The target is Immunity protein 8 from Psychrobacter.

Target sequence: MSIQYISFEDHQSFDGFEFRGGDYFDLNVNLTLGDEKGGDNFYFYITNDYDSSCDEIVIEDYEIYFRKKGVFVMKCFDKQILLDFIKSLIKDKGNNQNPSEVSTDLSEYFHWEFDNYVPYKD

Starting minibinder sequence: SIDEARKKRGKVAKKLDKLFHKALKSENPVEIVEEIFKIASKELKLAEKAVKNVESLIEELKTASPEEAKEIIEEIARSIIGRYPQ

Modelled complex:
């Protein structure tokens, strides 16, 4: 499970995205996670409105906080730090020995395209 | 099950690969991509996020340069089938 693609807001690539932030930001981050044969689409929001009562560190080496599924907090935006954090989070939380369950495990942190899946019956 | 959904997406993706390549070679890809989106919407349960992304990308495609058009079509593919066209 690796990052096949990452983009920001309305379809801005990692390399092309230039943060022009002021005092506040709330940015949409889109991910395709998987391998070259295909992946699952996820998304989340990254903001700077830190709240010590509910925002918790989930990877010790990063000052990026988890608020709830689909919402992370970093006090100063840096796209490379964010990318490195996502890689570490996937490595730590997405290492299920059953590959078909990795996305389910990661859906505790990211919005997942199959969060509301209804089976194809008939 | 989610595994059944992934298998269905894989089958539809192989069907759509040909249309995606046709769009990538076309001087007028919008009509082809709209057909791709129609097929995908009918055969897959696309997440609301994916539908909105593809609708936005189709609008951008209408005024795109040839180089921009390639990138847009590839992004549509990632949104629909989770990968670049093969």
């Amino acid at each position: 499970m690796s990052i096949q693609y990452i983009s920001f807001e309305d379809h801005q690539s990692f390399d092309g995205f230039e943060f022009r932030g002021g005092d506040y930001f709330d940015l949409n981050v889109n991910l395709t996670l998987g391998d070259e044969k295909g992946g699952d689409n996820f998304y989340f929001y990254i903001t700077n409105d830190y709240d010590s009562s509910c925002d918790e560190i989930v990877i010790e080496d990063y000052e990026i906080y988890f608020r709830k599924k689909g919402v992370f907090v970093m006090k100063c935006f840096d796209k490379q730090i964010l990318l490195d954090f996502i890689k570490s989070l996937i490595k730590d939380k997405g290492n299920n020995q059953n590959p078909s369950e990795v996305s389910t495990d990661l859906s505790e942190y990211f919005h997942w395209e199959f969060d509301n899946y209804v089976p194809y019956k008939d | 099950s989610i595994d059944e959904a992934r298998k269905k997406r894989g089958k539809v993706a192989k069907k759509l690969d040909k249309l995606f390549h046709k769009a990538l070679k076309s001087e007028n890809p919008v009509e082809i991509v709209e057909e791709i989106f129609k097929i995908a919407s009918k055969e897959l349960k696309l997440a609301e996020k994916a539908v909105k992304n593809v609708e936005s990308l189709i609008e951008e495609l209408k005024t795109a340069s040839p180089e921009e058009a390639k990138e847009i079509i590839e992004e549509i593919a990632r949104s629909i089938i989770g990968r670049y066209p093969q």

Every structure and outcome here is a computed prediction, not a laboratory measurement.

The first trial pairs K49P with N53R in the binder's third helix. Lys49 hydrogen-bonds to the target's Asn28 and Asn30 and lies against its Tyr43, while Asn53 rests on target His11. Introduced into the starting design, the pair produces a large loss in predicted binding. No reliable bound position emerges. Proline may distort the helix, but its effect cannot be separated from the arginine's.

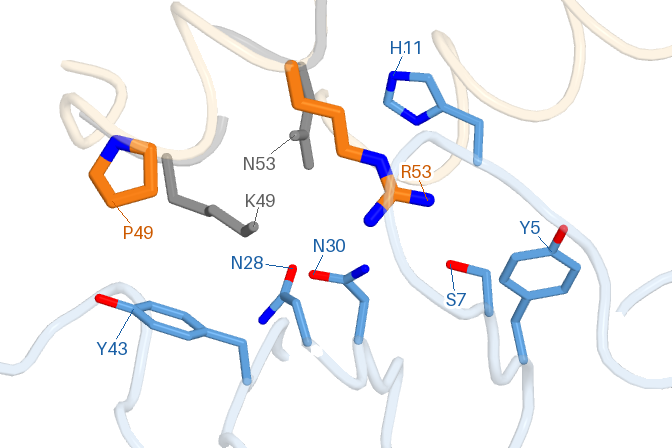
K49P and N53R overlaid on the earlier pose, with old side chains gray, new ones orange, and target residues, including His11, Asn30 and Tyr43, blue. Only one of the repeated predictions is pictured each time, with dashes for its possible hydrogen bonds; the text counts only contacts that most of the models share.

The next trial combines R6N and S56T. In the binder's first helix, Arg6 forms a salt bridge with target Asp40 and leans on Phe114; in its third, Ser56 hydrogen-bonds to target His11. These mutations greatly weaken modelled binding, leaving the docking uncertain. Short, neutral asparagine cannot keep the salt bridge, which may account for part of the loss.

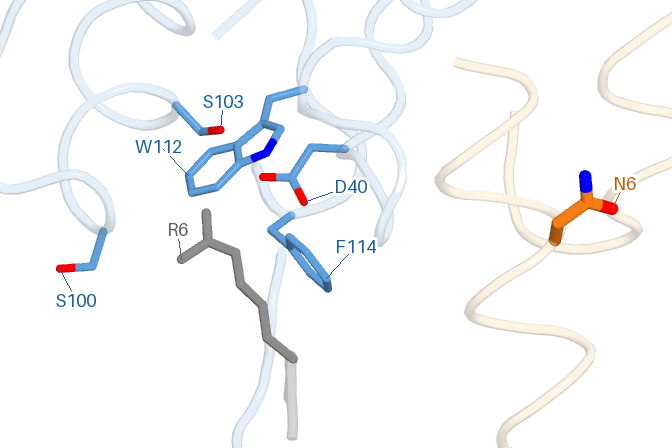
R6N overlaid on the earlier pose, near target Asp40 and Phe114.

S1I and S79H replace two binder serines. Ser1 makes a backbone hydrogen bond to target Tyr117, and Ser79, in the fourth helix, grazes target Asn41. The predicted binding outlook is strongly negative. Both replacements are bulkier and might crowd the interface, but there is no dependable structure to confirm this.

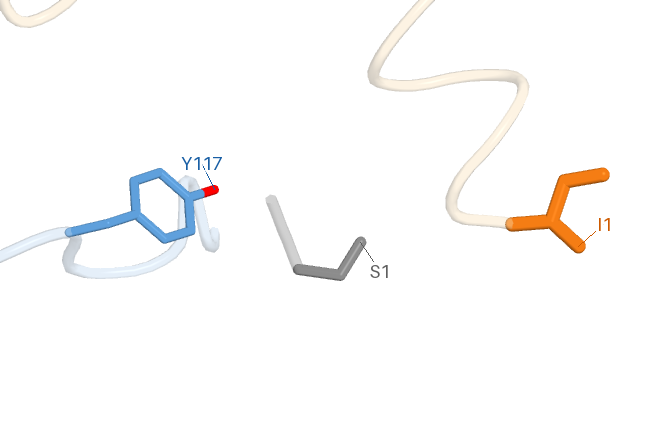
S1I overlaid on the earlier pose, beside target Tyr117.

R9E is tried alone. Arg9, in the binder's first helix, forms salt bridges with the target's Asp40 and Glu113 and hydrogen-bonds to its Gly39 backbone. From what the model says, R9E likely diminishes binding severely. The binder cannot be placed with confidence, probably because glutamate turns attraction to these acidic residues into repulsion.

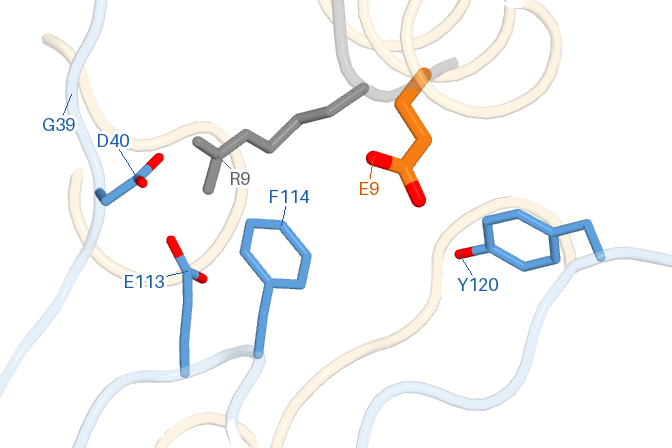
R9E overlaid on the earlier pose, near target Gly39, Asp40 and Glu113.

R9K changes the same arginine, now together with R78E. Arg78, in the binder's fourth helix, lies against target Tyr5 and makes a backbone hydrogen bond to target Asn41. Put simply, this binder is predicted to stick far less tightly. Its contacts are uncertain. Lysine keeps the charge but may not span arginine's partners, and glutamate may cover the tyrosine poorly.

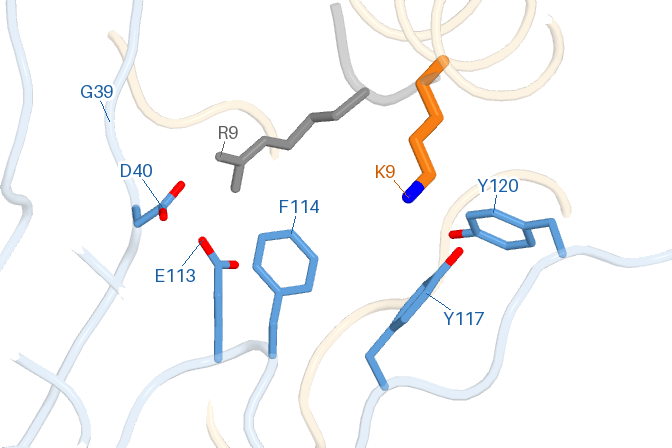
R9K overlaid on the earlier pose, near target Asp40 and Glu113.

In the trial of L57M and R83E, the binder's third-helix Leu57 starts against target His11, and its loop residue Arg83 against target Gly38. With both mutations in place, the target is expected to be engaged far worse than by the starting design. No clear docking results. The added negative charge near target Asp40 could be unfavorable, though methionine may also contribute.

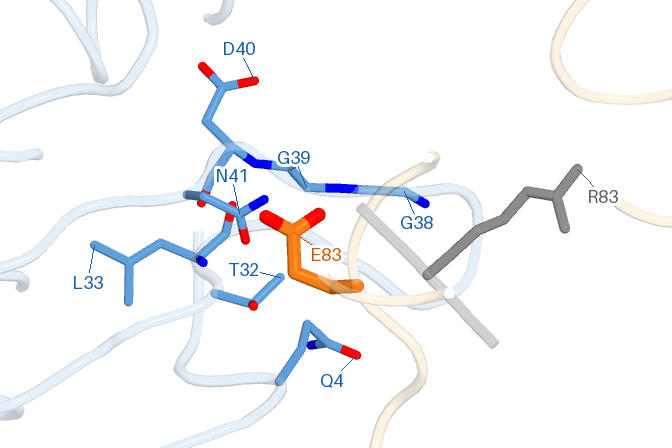
R83E overlaid on the earlier pose, near target Gly38 and Asp40.

R78K and G82S alter the binder arginine lying on target Tyr5 and a loop glycine that hydrogen-bonds, backbone to backbone, with target Gly39. Together they produce a steep drop in computed binding, with no trustworthy pose. Glycine allows backbone shapes that serine finds costly, so the loop may be strained, but neither mutation is tested alone.

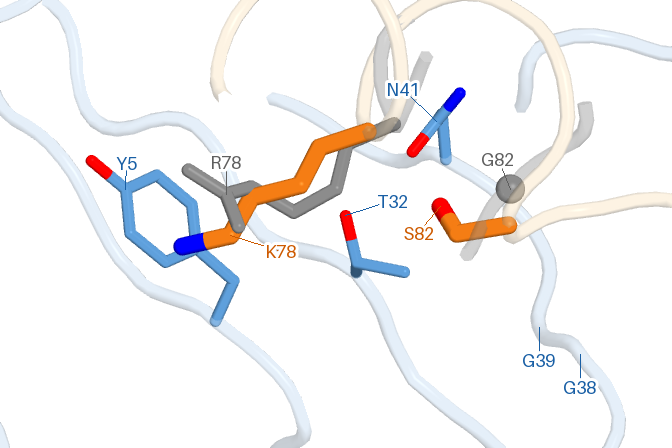
R78K and G82S overlaid on the earlier pose, near target Tyr5 and Gly39.

E43F accompanies R78V. Glu43, in the binder's second helix, only brushes target Tyr120, while Arg78 supplies the contact with target Tyr5. The two mutations sharply weaken predicted binding and leave the complex unresolved. Valine is short and a poor helix former, which offers one possible explanation.

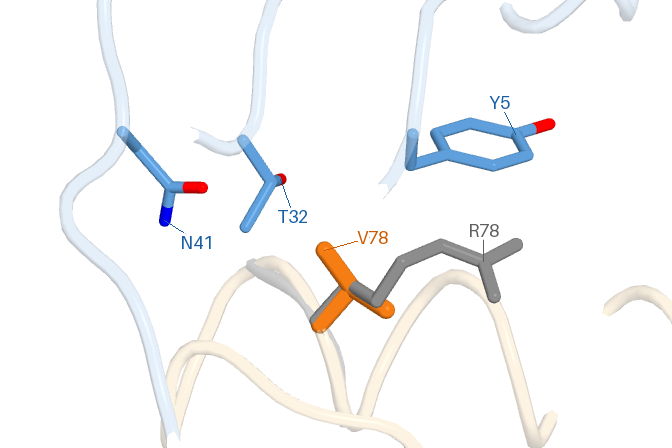
R78V overlaid on the earlier pose, near target Tyr5, Thr32 and Asn41.

R9D and E60D put aspartate in place of binder Arg9, the partner of target Asp40 and Glu113, and of third-helix Glu60, which scarcely reaches target His11. The computed outlook for binding is very poor. No convincing pose appears, and as with R9E, charge repulsion is the likely cause. The starting sequence remains the best design so far.

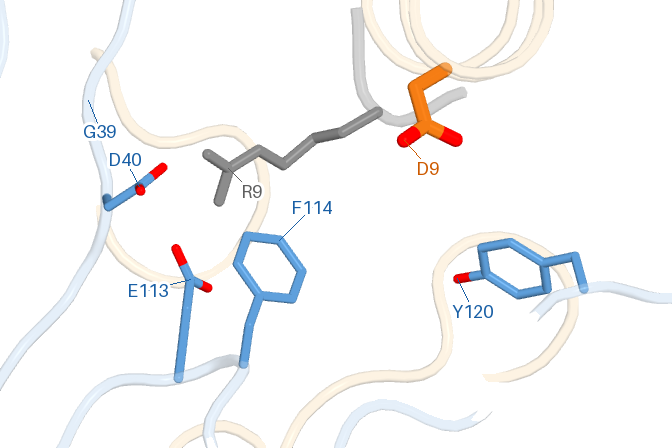
R9D overlaid on the earlier pose, near target Asp40 and Glu113.

K49F and E60K revisit the binder's third helix, where Lys49 contacts target Asn28, Asn30 and Tyr43, and Glu60 sits at the edge of target His11. According to the model, the pair likely enhances binding, and both mutations are carried forward. Phe49 trades the lysine's hydrogen bonds for packing against target Asn41, Phe42, Tyr43, Trp112 and Glu113. Lys60 hydrogen-bonds to the target's Asp10 backbone and rests on its His11. Elsewhere, binder Arg83 and Gln86 lose their contacts with target Gly38 and Glu36. Burying a ring in this aromatic patch plausibly outweighs those losses, although Lys60 may share the credit.

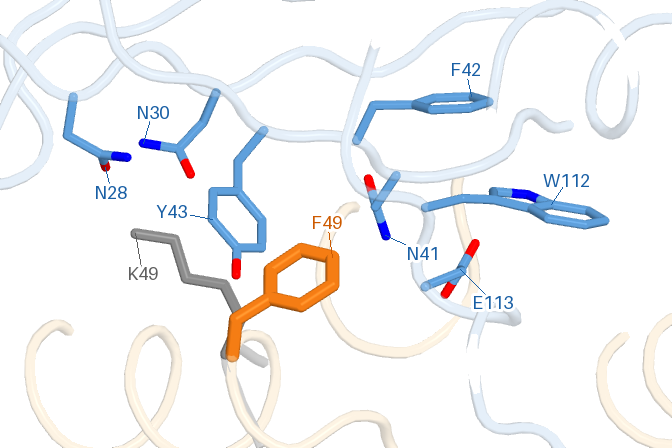
K49F among target Asn41, Phe42, Tyr43, Trp112 and Glu113.

I2M and L44M are made on this new design. The binder's first-helix Ile2 nestles against target Trp112, Phe114 and Tyr117, and its loop residue Leu44 skims target Tyr120. In short, the variant is expected to hold on much less tightly. Its placement is unreliable; flexible methionine may fit the aromatic cluster less snugly than branched isoleucine.

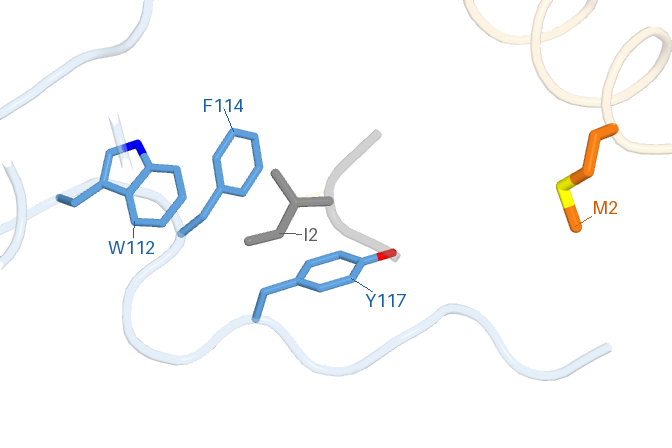
I2M overlaid on the earlier pose, near target Trp112, Phe114 and Tyr117.

S1N and L44F change binder Ser1, with its backbone bond to target Tyr117, and Leu44, at the fringe of target Tyr120. With these in place, predicted engagement is far worse than for the best design so far. The model settles on no firm arrangement, and the modest original contacts do not explain so large a loss.

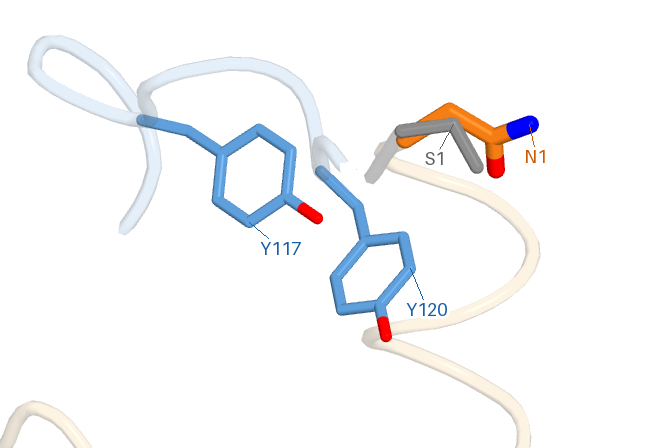
S1N with target Tyr117 and Tyr120.

I2P and F49K replace binder Ile2 and Phe49, which both touch target Trp112 and its aromatic neighbors. Introduced into the best design so far, they produce a large loss in modelled binding, without a credible pose. Restoring lysine presumably gives up the ring's packing, and proline may remove much of the isoleucine's.

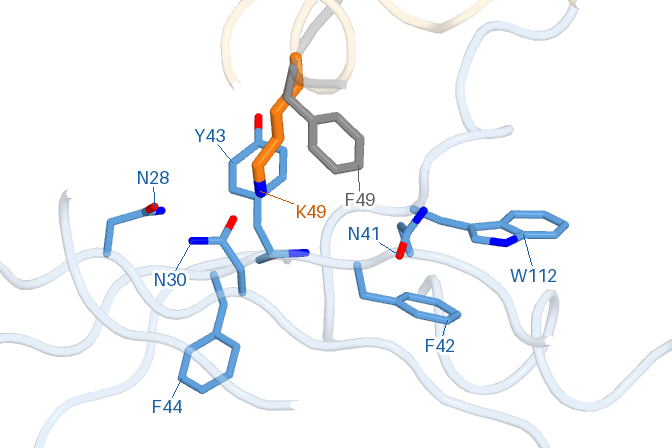
F49K overlaid on the earlier pose, near target Phe42, Tyr43 and Trp112.

K8R comes with S56E. The binder's first-helix Lys8 hardly meets target Tyr120, while Ser56 hydrogen-bonds to and lies against target His11. These mutations strengthen predicted binding, and both are kept. Arg8 now packs against the tyrosine, and Glu56 preserves both kinds of contact with the histidine. Arginine's flat end suits an aromatic ring, and a carboxylate may be a better partner for histidine, so either could explain the gain.

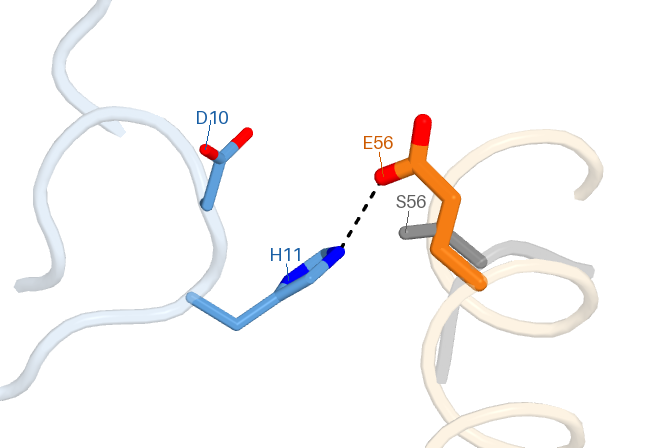
S56E beside target Asp10 and His11.

R78F alone replaces the binder arginine that rests on target Tyr5 and bonds through its backbone to target Asn41. The predicted binding outlook is positive, and the mutation joins the best design so far. Phe78 retains the backbone bond and spreads across target Gln4, Tyr5 and Thr32. Elsewhere, binder Lys60 and Glu74 pick up packing on target His11 and Tyr5, respectively, and binder Gln86 regains its bond to the target's Glu36 backbone. A broad, rigid ring probably covers this strand surface better than a flexible charged chain.

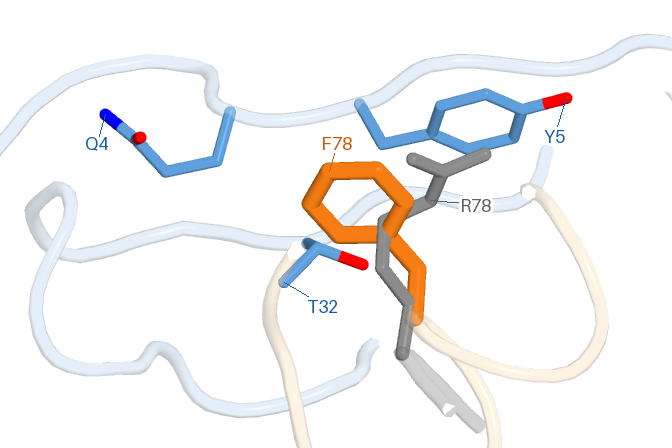
R78F with target Gln4, Tyr5 and Thr32.

F78L and G82H change that ring on target Gln4, Tyr5 and Thr32, along with the binder glycine paired with target Gly39. From what the model says, they likely diminish binding greatly, and neither is kept. The binder shifts, bringing Leu78 onto target His11 and His82 onto target Tyr5. Binder Arg6 and Arg9 gain packing around target Phe114, but binder Lys45 loses its hydrogen bonds to target Val118, Pro119 and Tyr120. The smaller leucine, the bulky histidine, or both may unseat the earlier fit.

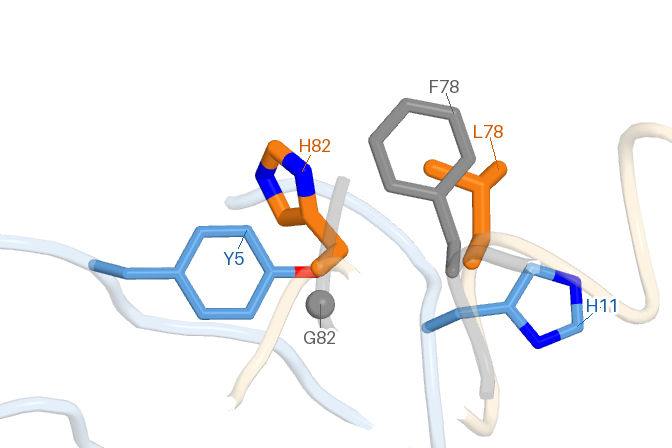
F78L and G82H near target Tyr5 and His11, with the old binder overlaid on the new pose.

The best design overall carries K8R, K49F, S56E, E60K and R78F. It ranks far above the start, and its interface is predicted with confidence.

Final sequence: SIDEARKRRGKVAKKLDKLFHKALKSENPVEIVEEIFKIASKELKLAEFAVKNVEELIEKLKTASPEEAKEIIEEIAFSIIGRYPQ

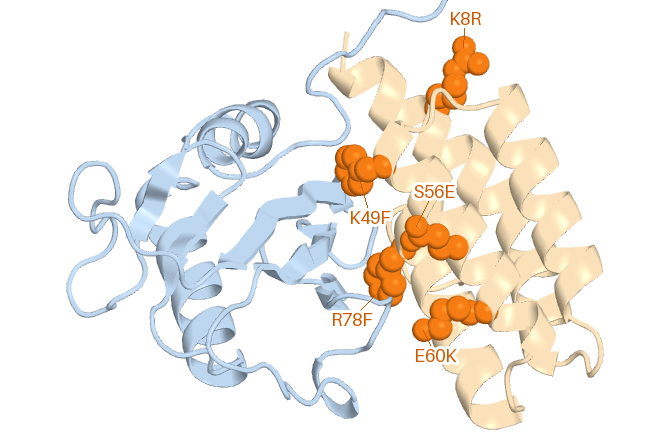
The whole final complex, with the target pale blue, the binder pale orange, and side chains that differ from the start as orange spheres.

Against this target, the predictions favor nonpolar packing on its aromatic surfaces, joined to positive charge at its acidic patch. The binder's Phe78 covers the strand surface around target Tyr5, its Phe49 sits against target Phe42, Tyr43 and Trp112, and its Ile2 and Ala5 meet target Phe114 and Tyr117. Binder Arg9 bridges target Asp40 and Glu113, with Arg6 also pairing with that aspartate. The evidence is clearest for Phe78 and Arg9, where mutations were tested singly.

Around this core, the favored binder surrounds target His11 with Asn53, Glu56, Leu57 and Lys60, mixing hydrogen bonding with packing, and lays the long side chains of Arg8 and Lys45 against target Tyr120. The predictions argue most directly against an acidic residue at binder position 9. Paired mutations also suggest avoiding proline in the contact helices, replacing Ile2 or Arg6, removing the rings at 49 and 78, and adding a side chain at Gly82, where the two backbones meet.